Antibody variants against primosomal replication protein N

The target is primosomal replication protein N from Burkholderiales, possibly one domain of it: MGDGAANRVELSGVLVEREALRYTPAGIAMLNARLSHGSEAIEAGQPRQLDFELPVRFAGSIAARADRLSLGEQLVVTGFLAPRRRQSKSLVLHVTDFASPGRSTN

The starting binder is an antibody Fv: VH: QVQLKQSGPGLVQPSQSLSITCTVSGFSLTSKSVHWVRQSPGKGLEWLGVIMSLGIIQYNTPFTSRLSINKDNSKSQVFFKMNSLQSNDTAIYYCARNQYQNWTALEYWGQGTLVTVSA VL: DILLTQSPVILSVSPGERVSFSCRASQSVSHKLHWYQQRTNGSPRLLIKYASALDSGIPSRFSGSGSGTDFTLSINSVESEDIADYYCQQNKAKSWTFGAGTKLELK

Modelled complex:
Amino acid sequence: MGDGAANRVELSGVLVEREALRYTPAGIAMLNARLSHGSEAIEAGQPRQLDFELPVRFAGSIAARADRLSLGEQLVVTGFLAPRRRQSKSLVLHVTDFASPGRSTN
Amino acid sequence: QVQLKQSGPGLVQPSQSLSITCTVSGFSLTSKSVHWVRQSPGKGLEWLGVIMSLGIIQYNTPFTSRLSINKDNSKSQVFFKMNSLQSNDTAIYYCARNQYQNWTALEYWGQGTLVTVSA
Amino acid sequence: DILLTQSPVILSVSPGERVSFSCRASQSVSHKLHWYQQRTNGSPRLLIKYASALDSGIPSRFSGSGSGTDFTLSINSVESEDIADYYCQQNKAKSWTFGAGTKLELK
């Protein structure tokens, strides 16, 4: 297992696209989506605008929770990066947990 | 609560400069972007530019040569200056703040500043 | 720049009627299409963000739909306070653009 290697991402974004909830042949819930991120960062002493979209995937119970999200909703997600397909150079963020800052949990 | 208050209305002579101060409260200029939008009878609503939380500025291309946006974070003020005004620059000028992050919709708007450029 | 074409220019309705506002983009804006209301002598007010998400405090009689190039704002039962101009706006491109607006008026 790769349980000692670091591969953790925390990202805030807006849910701008999503597919319908679907199931694999093994019965695992899957939901593909896209987050839009906009921020600024300091890089080498200079401010840099960050404006990008990132494909994300929700699986299992996470997908069932995500199925209730509306487009335009702000999220903070945590997860890990993996190739879109085996040997792909394109990456997807596999979400392991998320929160919606505009929703109270009390 | 979030508020954006703009300096009062102005009459401007042709070829003169326009200056508007947008004073914000209920948030920090280090955490949100402030945009400028104008509204005129001829062109409707036009996005003019933005100053972002860390000071990055972008102007709409037609205005790049005559528009200057700056801010003072400690005074909670954003400064809008446009040079070389002509009669077709007569408009209501607004400052407005994004929602959650850069490049989100404009949720909070100033009251507008009517600017009239004499013919 | 991405052109947003709103139609019709004017909608005349009676209170209680359902009304729809159209916005068409000259190229895809994905879901980065937002709707604003502007009453006479007021500033624009955000209604709908990302095509379909109601902004906080907006009455549920408002709804939005669409993606890509074709978008609709709907009011399922018009009230007198809804008399205003309605604008769509895109921020997919770096140069933000607005539609020319649709005026909602009473018959």

The site spans target strands around V14, V16, E40, Q49, E53 and Q74, with adjoining loops. Numbering is sequential along each chain, with no antibody scheme applied. Binder residues are marked heavy-chain or light-chain, and unmarked residues are the target's. All structures and outcomes here are model predictions, untested by experiment. Each variant is built on and compared with the incumbent, the best design so far.

What happens with light-chain S30T and Y50E? The modelled interface deteriorates sharply, and no reliable pose emerges. The serine in CDR-L1 only grazed E17, but the tyrosine in CDR-L2 lay against V14, V16 and G72. A charged glutamate probably suits that nonpolar patch poorly, though neither replacement is tested alone.

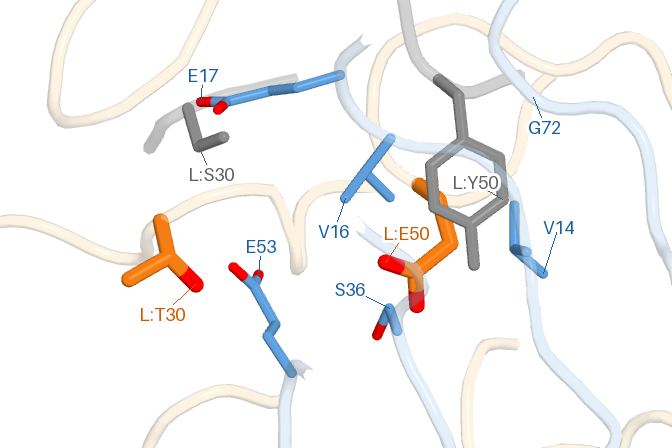
Light-chain Y50E and S30T near V14, V16, E17 and G72, with old side chains gray, new ones orange and target residues blue. Throughout, dashed lines are the polar contacts of just the one model drawn; the text follows the consensus of the predictions, so the two can differ.

How do heavy-chain S53D and light-chain S52H fare? They are predicted to be severely damaging, again leaving no dependable pose. The heavy-chain serine in CDR-H2 hydrogen-bonded to E40, while the light-chain serine merely brushed L71. Repulsion between the new aspartate and E40 is a plausible cause.

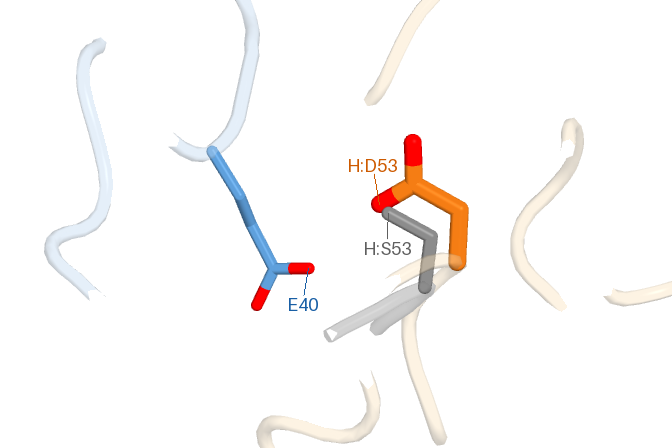
Heavy-chain S53D beside E40.

What follows from heavy-chain M52G and Q101N? They are predicted to be tolerated, without displacing the incumbent. Glycine gives up the methionine's packing against E40 and Q49. In CDR-H3, asparagine keeps the glutamine's hydrogen bond to the S36 backbone and rests on G38 instead of V14 and H37. New light-chain contacts with L71 and G72 may offset the losses.

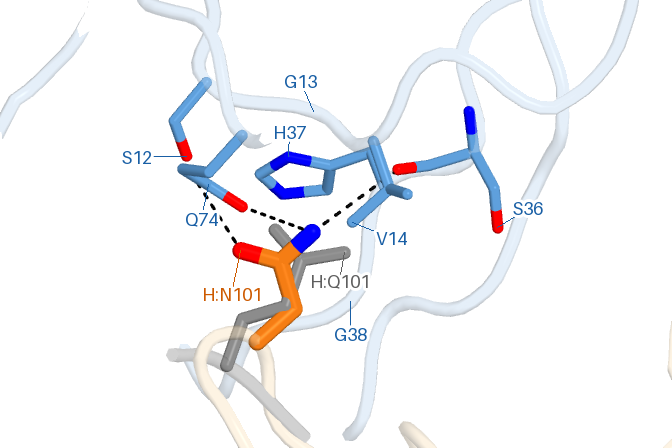
Heavy-chain Q101N among V14, S36, H37 and G38.

What is the effect of heavy-chain S53K with light-chain H31A? Predicted affinity rises, and this variant becomes the incumbent. Lysine retains the backbone hydrogen bond to E40 but loses the serine's additional one. Alanine gives up the histidine's contact with E17 and just reaches V16. Elsewhere, heavy-chain N102 and W103 gain hydrogen bonds to E40 and Q49. A positive charge near E40 and less bulk in CDR-L1 could each help.

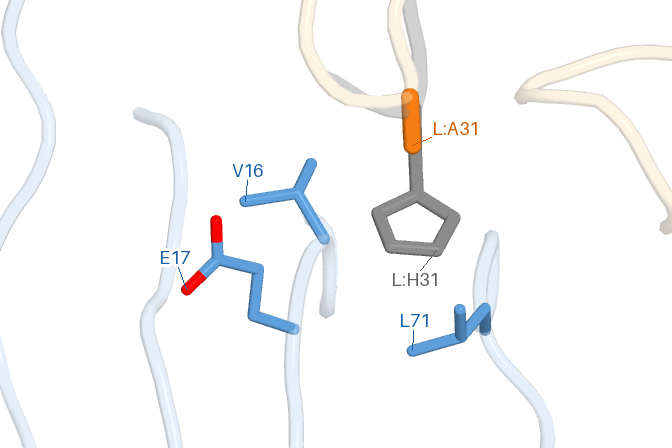
Light-chain H31A near V16, E17 and L71.

What about heavy-chain M52G combined with Q101R? Predicted affinity falls. Glycine again sheds packing on E40 and Q49. Arginine abandons the glutamine's contacts with S36, H37 and G38, only skimming S12 and Q74, and heavy-chain N102 loses its backbone bond to G38. CDR-H3 seems to lose its grip here without finding another.

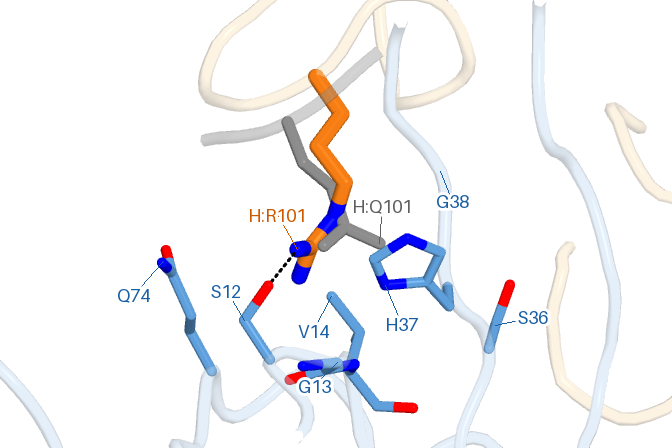
Heavy-chain Q101R near S12, S36, H37, G38 and Q74.

Where do heavy-chain N102S and light-chain S30K lead? The modelled interface deteriorates. The shorter serine keeps a hydrogen bond to E40 but loses the asparagine's backbone bond to G38 and its packing on G38 and S39. Lysine, replacing a serine that hardly reached the target, forms a salt bridge with E53 but approaches the positive R34, which may cancel the benefit.

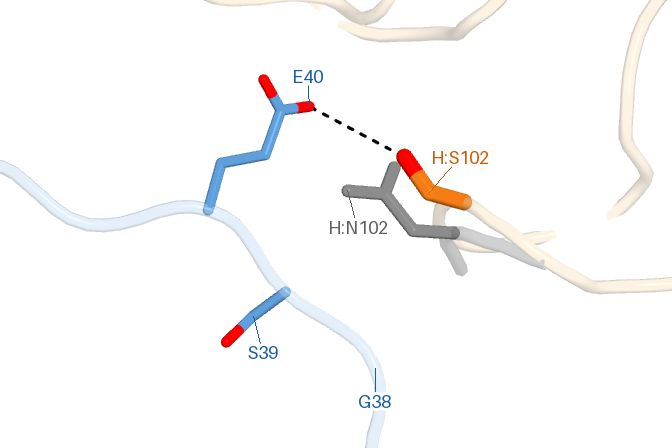
Heavy-chain N102S beside G38, S39 and E40.

What do heavy-chain Y100R and Q101R do together? Predicted affinity rises greatly, giving a new incumbent with a shifted pose. The tyrosine had contacted V14, Q74, P101 and the L75 backbone, whereas its replacement only grazes Q74. Heavy-chain R101 leaves the glutamine's place by S36, H37 and G38 to lie against Q74 and P101. Heavy-chain N102 moves from G38 and E40 to S12 and G13, hydrogen-bonding to S12. The gain probably reflects this reseating of the loop, which Q101R did not achieve alongside M52G.

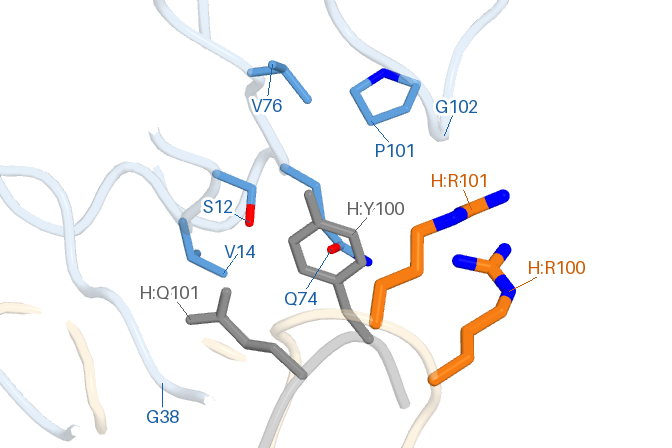
Heavy-chain Y100R and Q101R near V14, G38, Q74 and P101.

How does the design respond to heavy-chain L54R and N102S? Predicted affinity falls steeply. Arginine holds on to E40 but loses the leucine's nonpolar contacts with I42 and P47. Serine makes no lasting contact where asparagine engaged S12, G13 and Q74, and neighbouring heavy-chain W103 lets go of V14, G72 and Q74. Both heavy-chain loops suffer, so either replacement could be responsible.

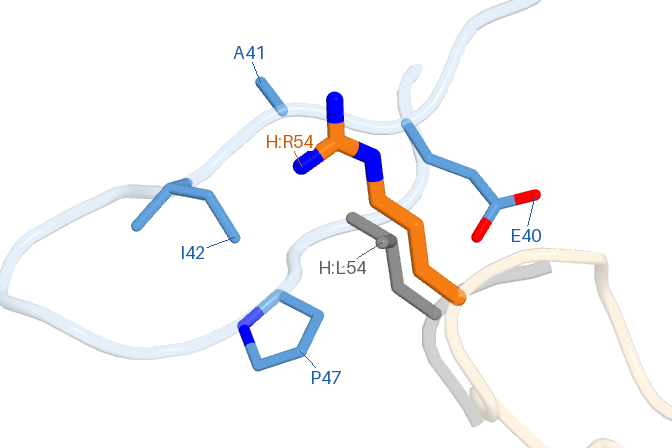
Heavy-chain L54R near E40, I42 and P47.

What comes of light-chain A31I and S52A? The pair is predicted to be damaging. Isoleucine still sits against V16 and L71, but lacks the backbone-to-backbone hydrogen bond with V16 that alanine makes in the shifted pose. Its branched side chain may hold the backbones apart. The other replacement removes only a faint contact with L71.

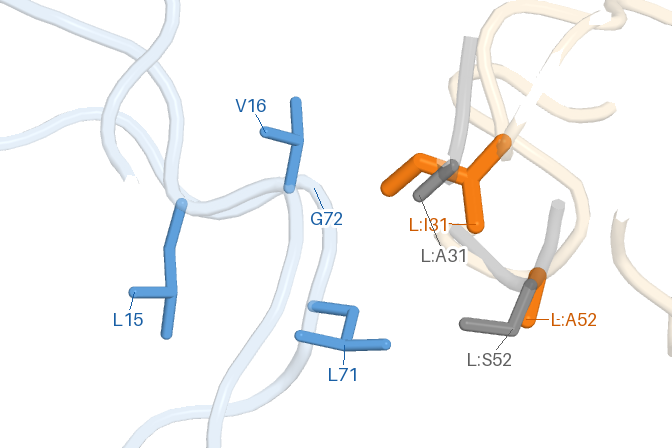
Light-chain A31I and S52A near V16, L71 and G72.

How do heavy-chain M52N and N102L compare with the incumbent? Predicted affinity falls. The new asparagine hydrogen-bonds to E40 and Q49, where methionine packed, and heavy-chain K53 gains a salt bridge with E40. However, heavy-chain K53 and L54 lose their backbone bonds to E40. The new leucine covers S12, G13 and Q74 without the old hydrogen bonds to S12 and Q74. The added polar contacts apparently do not repay these losses.

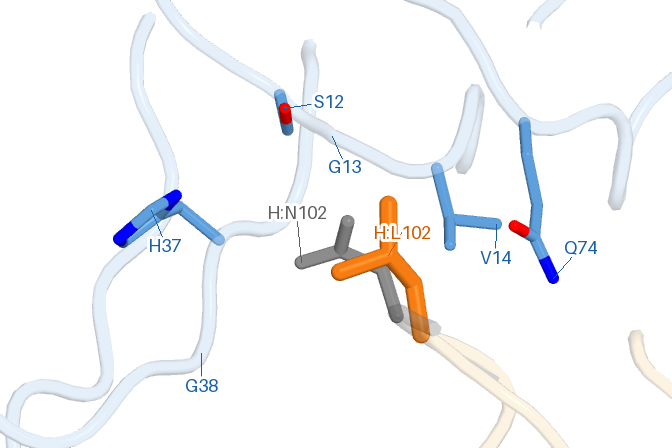
Heavy-chain N102L near S12, G13 and Q74.

What results from heavy-chain K53S with light-chain K92Y? The modelled interface deteriorates markedly. Serine trades the lysine's packing on E40 for another hydrogen bond. In CDR-L3, tyrosine scarcely reaches E53, with which lysine formed a salt bridge, and CDR-H3 loosens around G13 and Q74. Both replacements remove a positive charge beside a glutamate, a likely cost.

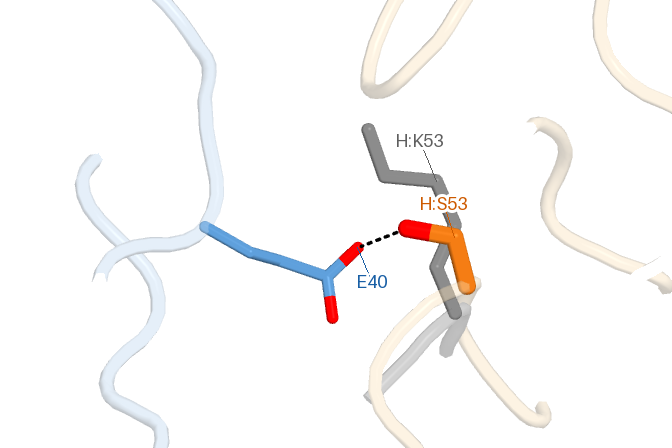
Heavy-chain K53S beside E40.

What happens on introducing heavy-chain I56L and light-chain S52R? They are predicted to be highly damaging. Leucine retains the isoleucine's contacts with R48 and Q49 but misses E40 and P47, suggesting that branching matters here. Arginine, like the serine before it, only brushes L71. CDR-H3 also loses hydrogen bonds to G72 and Q74, for reasons these local changes leave unclear.

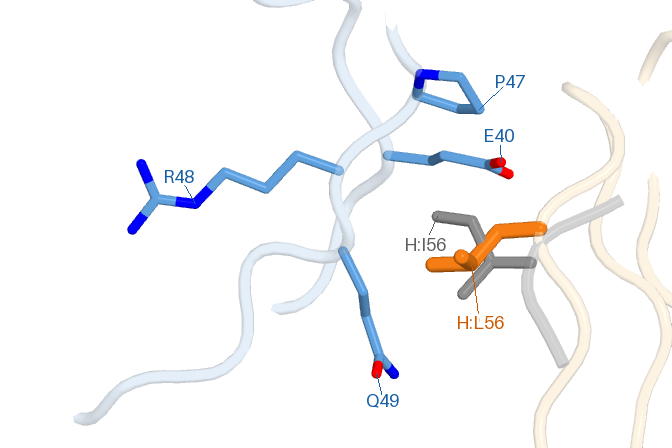
Heavy-chain I56L among E40, P47, R48 and Q49.

How do heavy-chain M52Y and light-chain S30I turn out? Predicted affinity falls. Tyrosine meets E40 and Q49 as methionine did. Isoleucine lies across V16, E17 and E53 but cannot make the serine's hydrogen bond to E53. Heavy-chain Q58 loses its bond to Q49, perhaps crowded by the ring, and heavy-chain N102 disengages from S12.

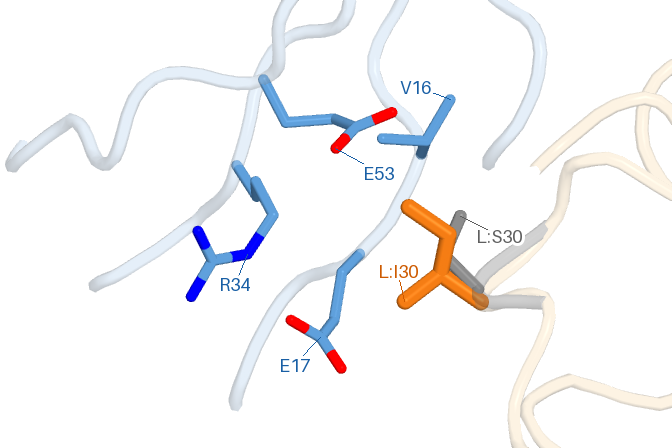
Light-chain S30I near V16, E17, R34 and E53.

What is the outcome of heavy-chain R100Y with light-chain S30Y? The combination is predicted to be advantageous and becomes the incumbent. The restored heavy-chain tyrosine grazes Q74, as arginine did, along with R103, S104 and N106. The light-chain tyrosine gives up the serine's bond to E53 but spreads over V16, E17, R34 and E53, while light-chain K32 gains packing on S36. This broad coverage is the likelier source of the gain. Arginine at heavy-chain position 100 appears unnecessary for keeping the shifted pose.

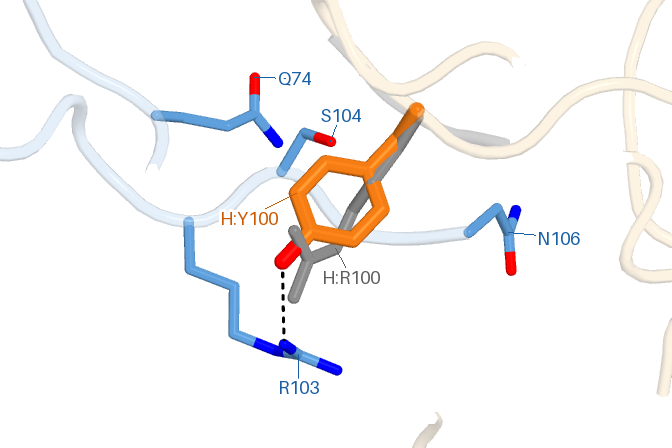
Heavy-chain R100Y near Q74, R103, S104 and N106.

What do heavy-chain L54H and light-chain Y30E bring? The modelled interface deteriorates drastically, with no trustworthy pose. Histidine puts a polar ring where leucine met I42 and P47. Glutamate replaces the tyrosine's broad surface with a negative charge near E17 and E53. Either mismatch could explain the result.

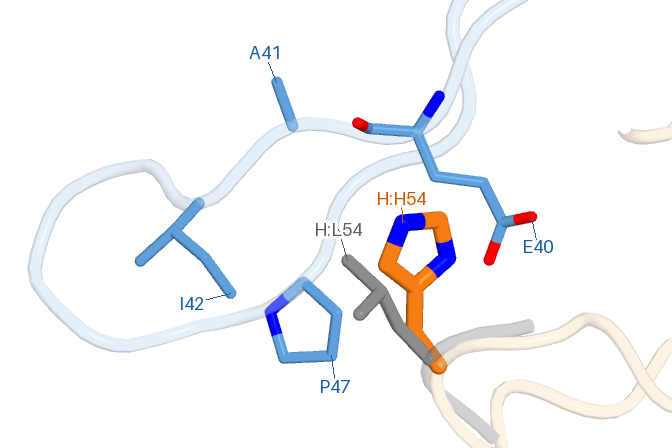
Heavy-chain L54H near E40, I42 and P47, with the variant laid onto the earlier design's pose.

What changes with heavy-chain R101N and light-chain Y30L? Predicted affinity falls. Asparagine only skims G38 and S39, forfeiting the arginine's packing on Q74 and P101 and its hydrogen bond to the G102 backbone. Leucine keeps the tyrosine's contacts except E17, and heavy-chain K32 loses its bond to N106. Both new side chains seem to have too little reach.

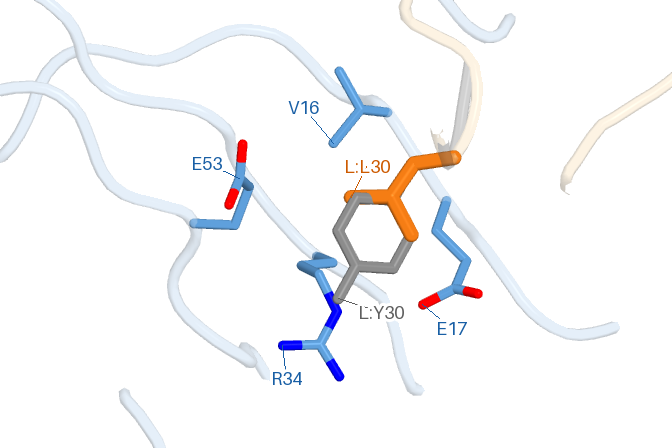
Light-chain Y30L near V16, E17, R34 and E53.

How does the pairing of light-chain Y30F and Y50A perform? It is predicted to be very damaging. Phenylalanine preserves the tyrosine's contacts, whereas alanine keeps only G72 and uncovers V14 and V16, making it the stronger suspect. Heavy-chain R101 also loses its hold on Q74, P101 and G102, and light-chain K49 comes near the like-charged R103.

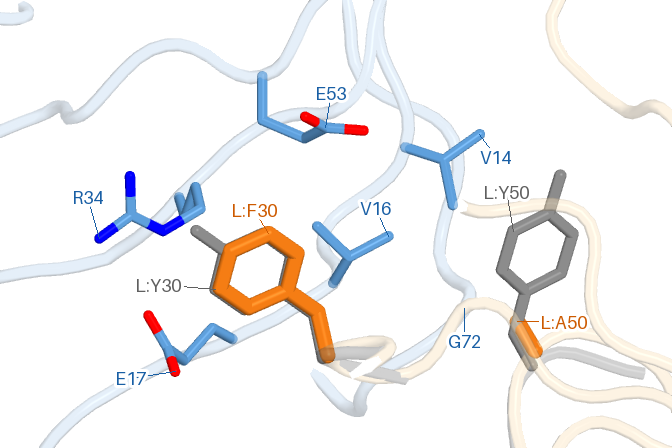
Light-chain Y30F and Y50A near V14, V16, E17, R34, E53 and G72.

The best design overall carries heavy-chain S53K and Q101R with light-chain S30Y and H31A. Its modelled interface is confidently placed, and its predicted affinity is far above that of the start.

Its sequence is: VH: QVQLKQSGPGLVQPSQSLSITCTVSGFSLTSKSVHWVRQSPGKGLEWLGVIMKLGIIQYNTPFTSRLSINKDNSKSQVFFKMNSLQSNDTAIYYCARNQYRNWTALEYWGQGTLVTVSA VL: DILLTQSPVILSVSPGERVSFSCRASQSVYAKLHWYQQRTNGSPRLLIKYASALDSGIPSRFSGSGSGTDFTLSINSVESEDIADYYCQQNKAKSWTFGAGTKLELK

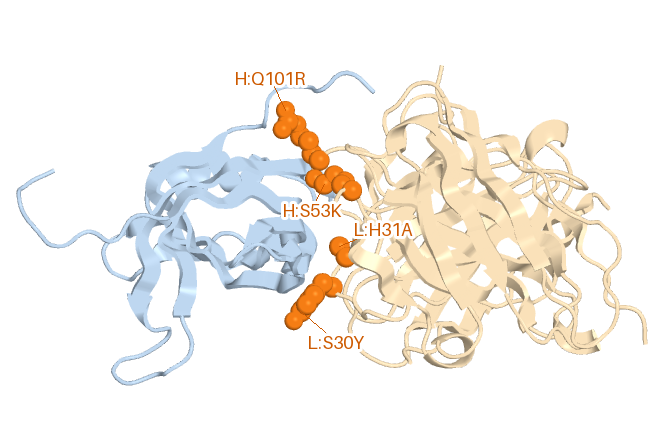
The whole final complex, with the target pale blue, the binder pale orange and side chains that differ from the start as orange spheres.

Since replacements came in pairs, preferences at single positions remain inferences. Around V14 and V16, the predictions favor aromatic cover from light-chain Y30 and Y50 and heavy-chain W103, with a small residue at light-chain position 31 that lets the backbone bond to V16. Light-chain K32 and K92 supply positive charge to the acidic patch of D51 and E53.

In CDR-H2, they favor lysine at heavy-chain position 53 beside E40, backbone hydrogen bonds to that glutamate, and aliphatic heavy-chain L54 and I56 toward I42 and P47. Heavy-chain M52 and Q58 meet Q49. In CDR-H3, they favor the long heavy-chain R101 reaching Q74, P101 and G102, and heavy-chain N102 hydrogen-bonding to S12 and Q74.

The predictions argue against acidic side chains near E17, E40, E53 or the valine patch, against polar substitutes for heavy-chain L54, and against trimming light-chain Y50 or heavy-chain N102. Even conservative replacements deserve caution where they disturb backbone hydrogen bonds.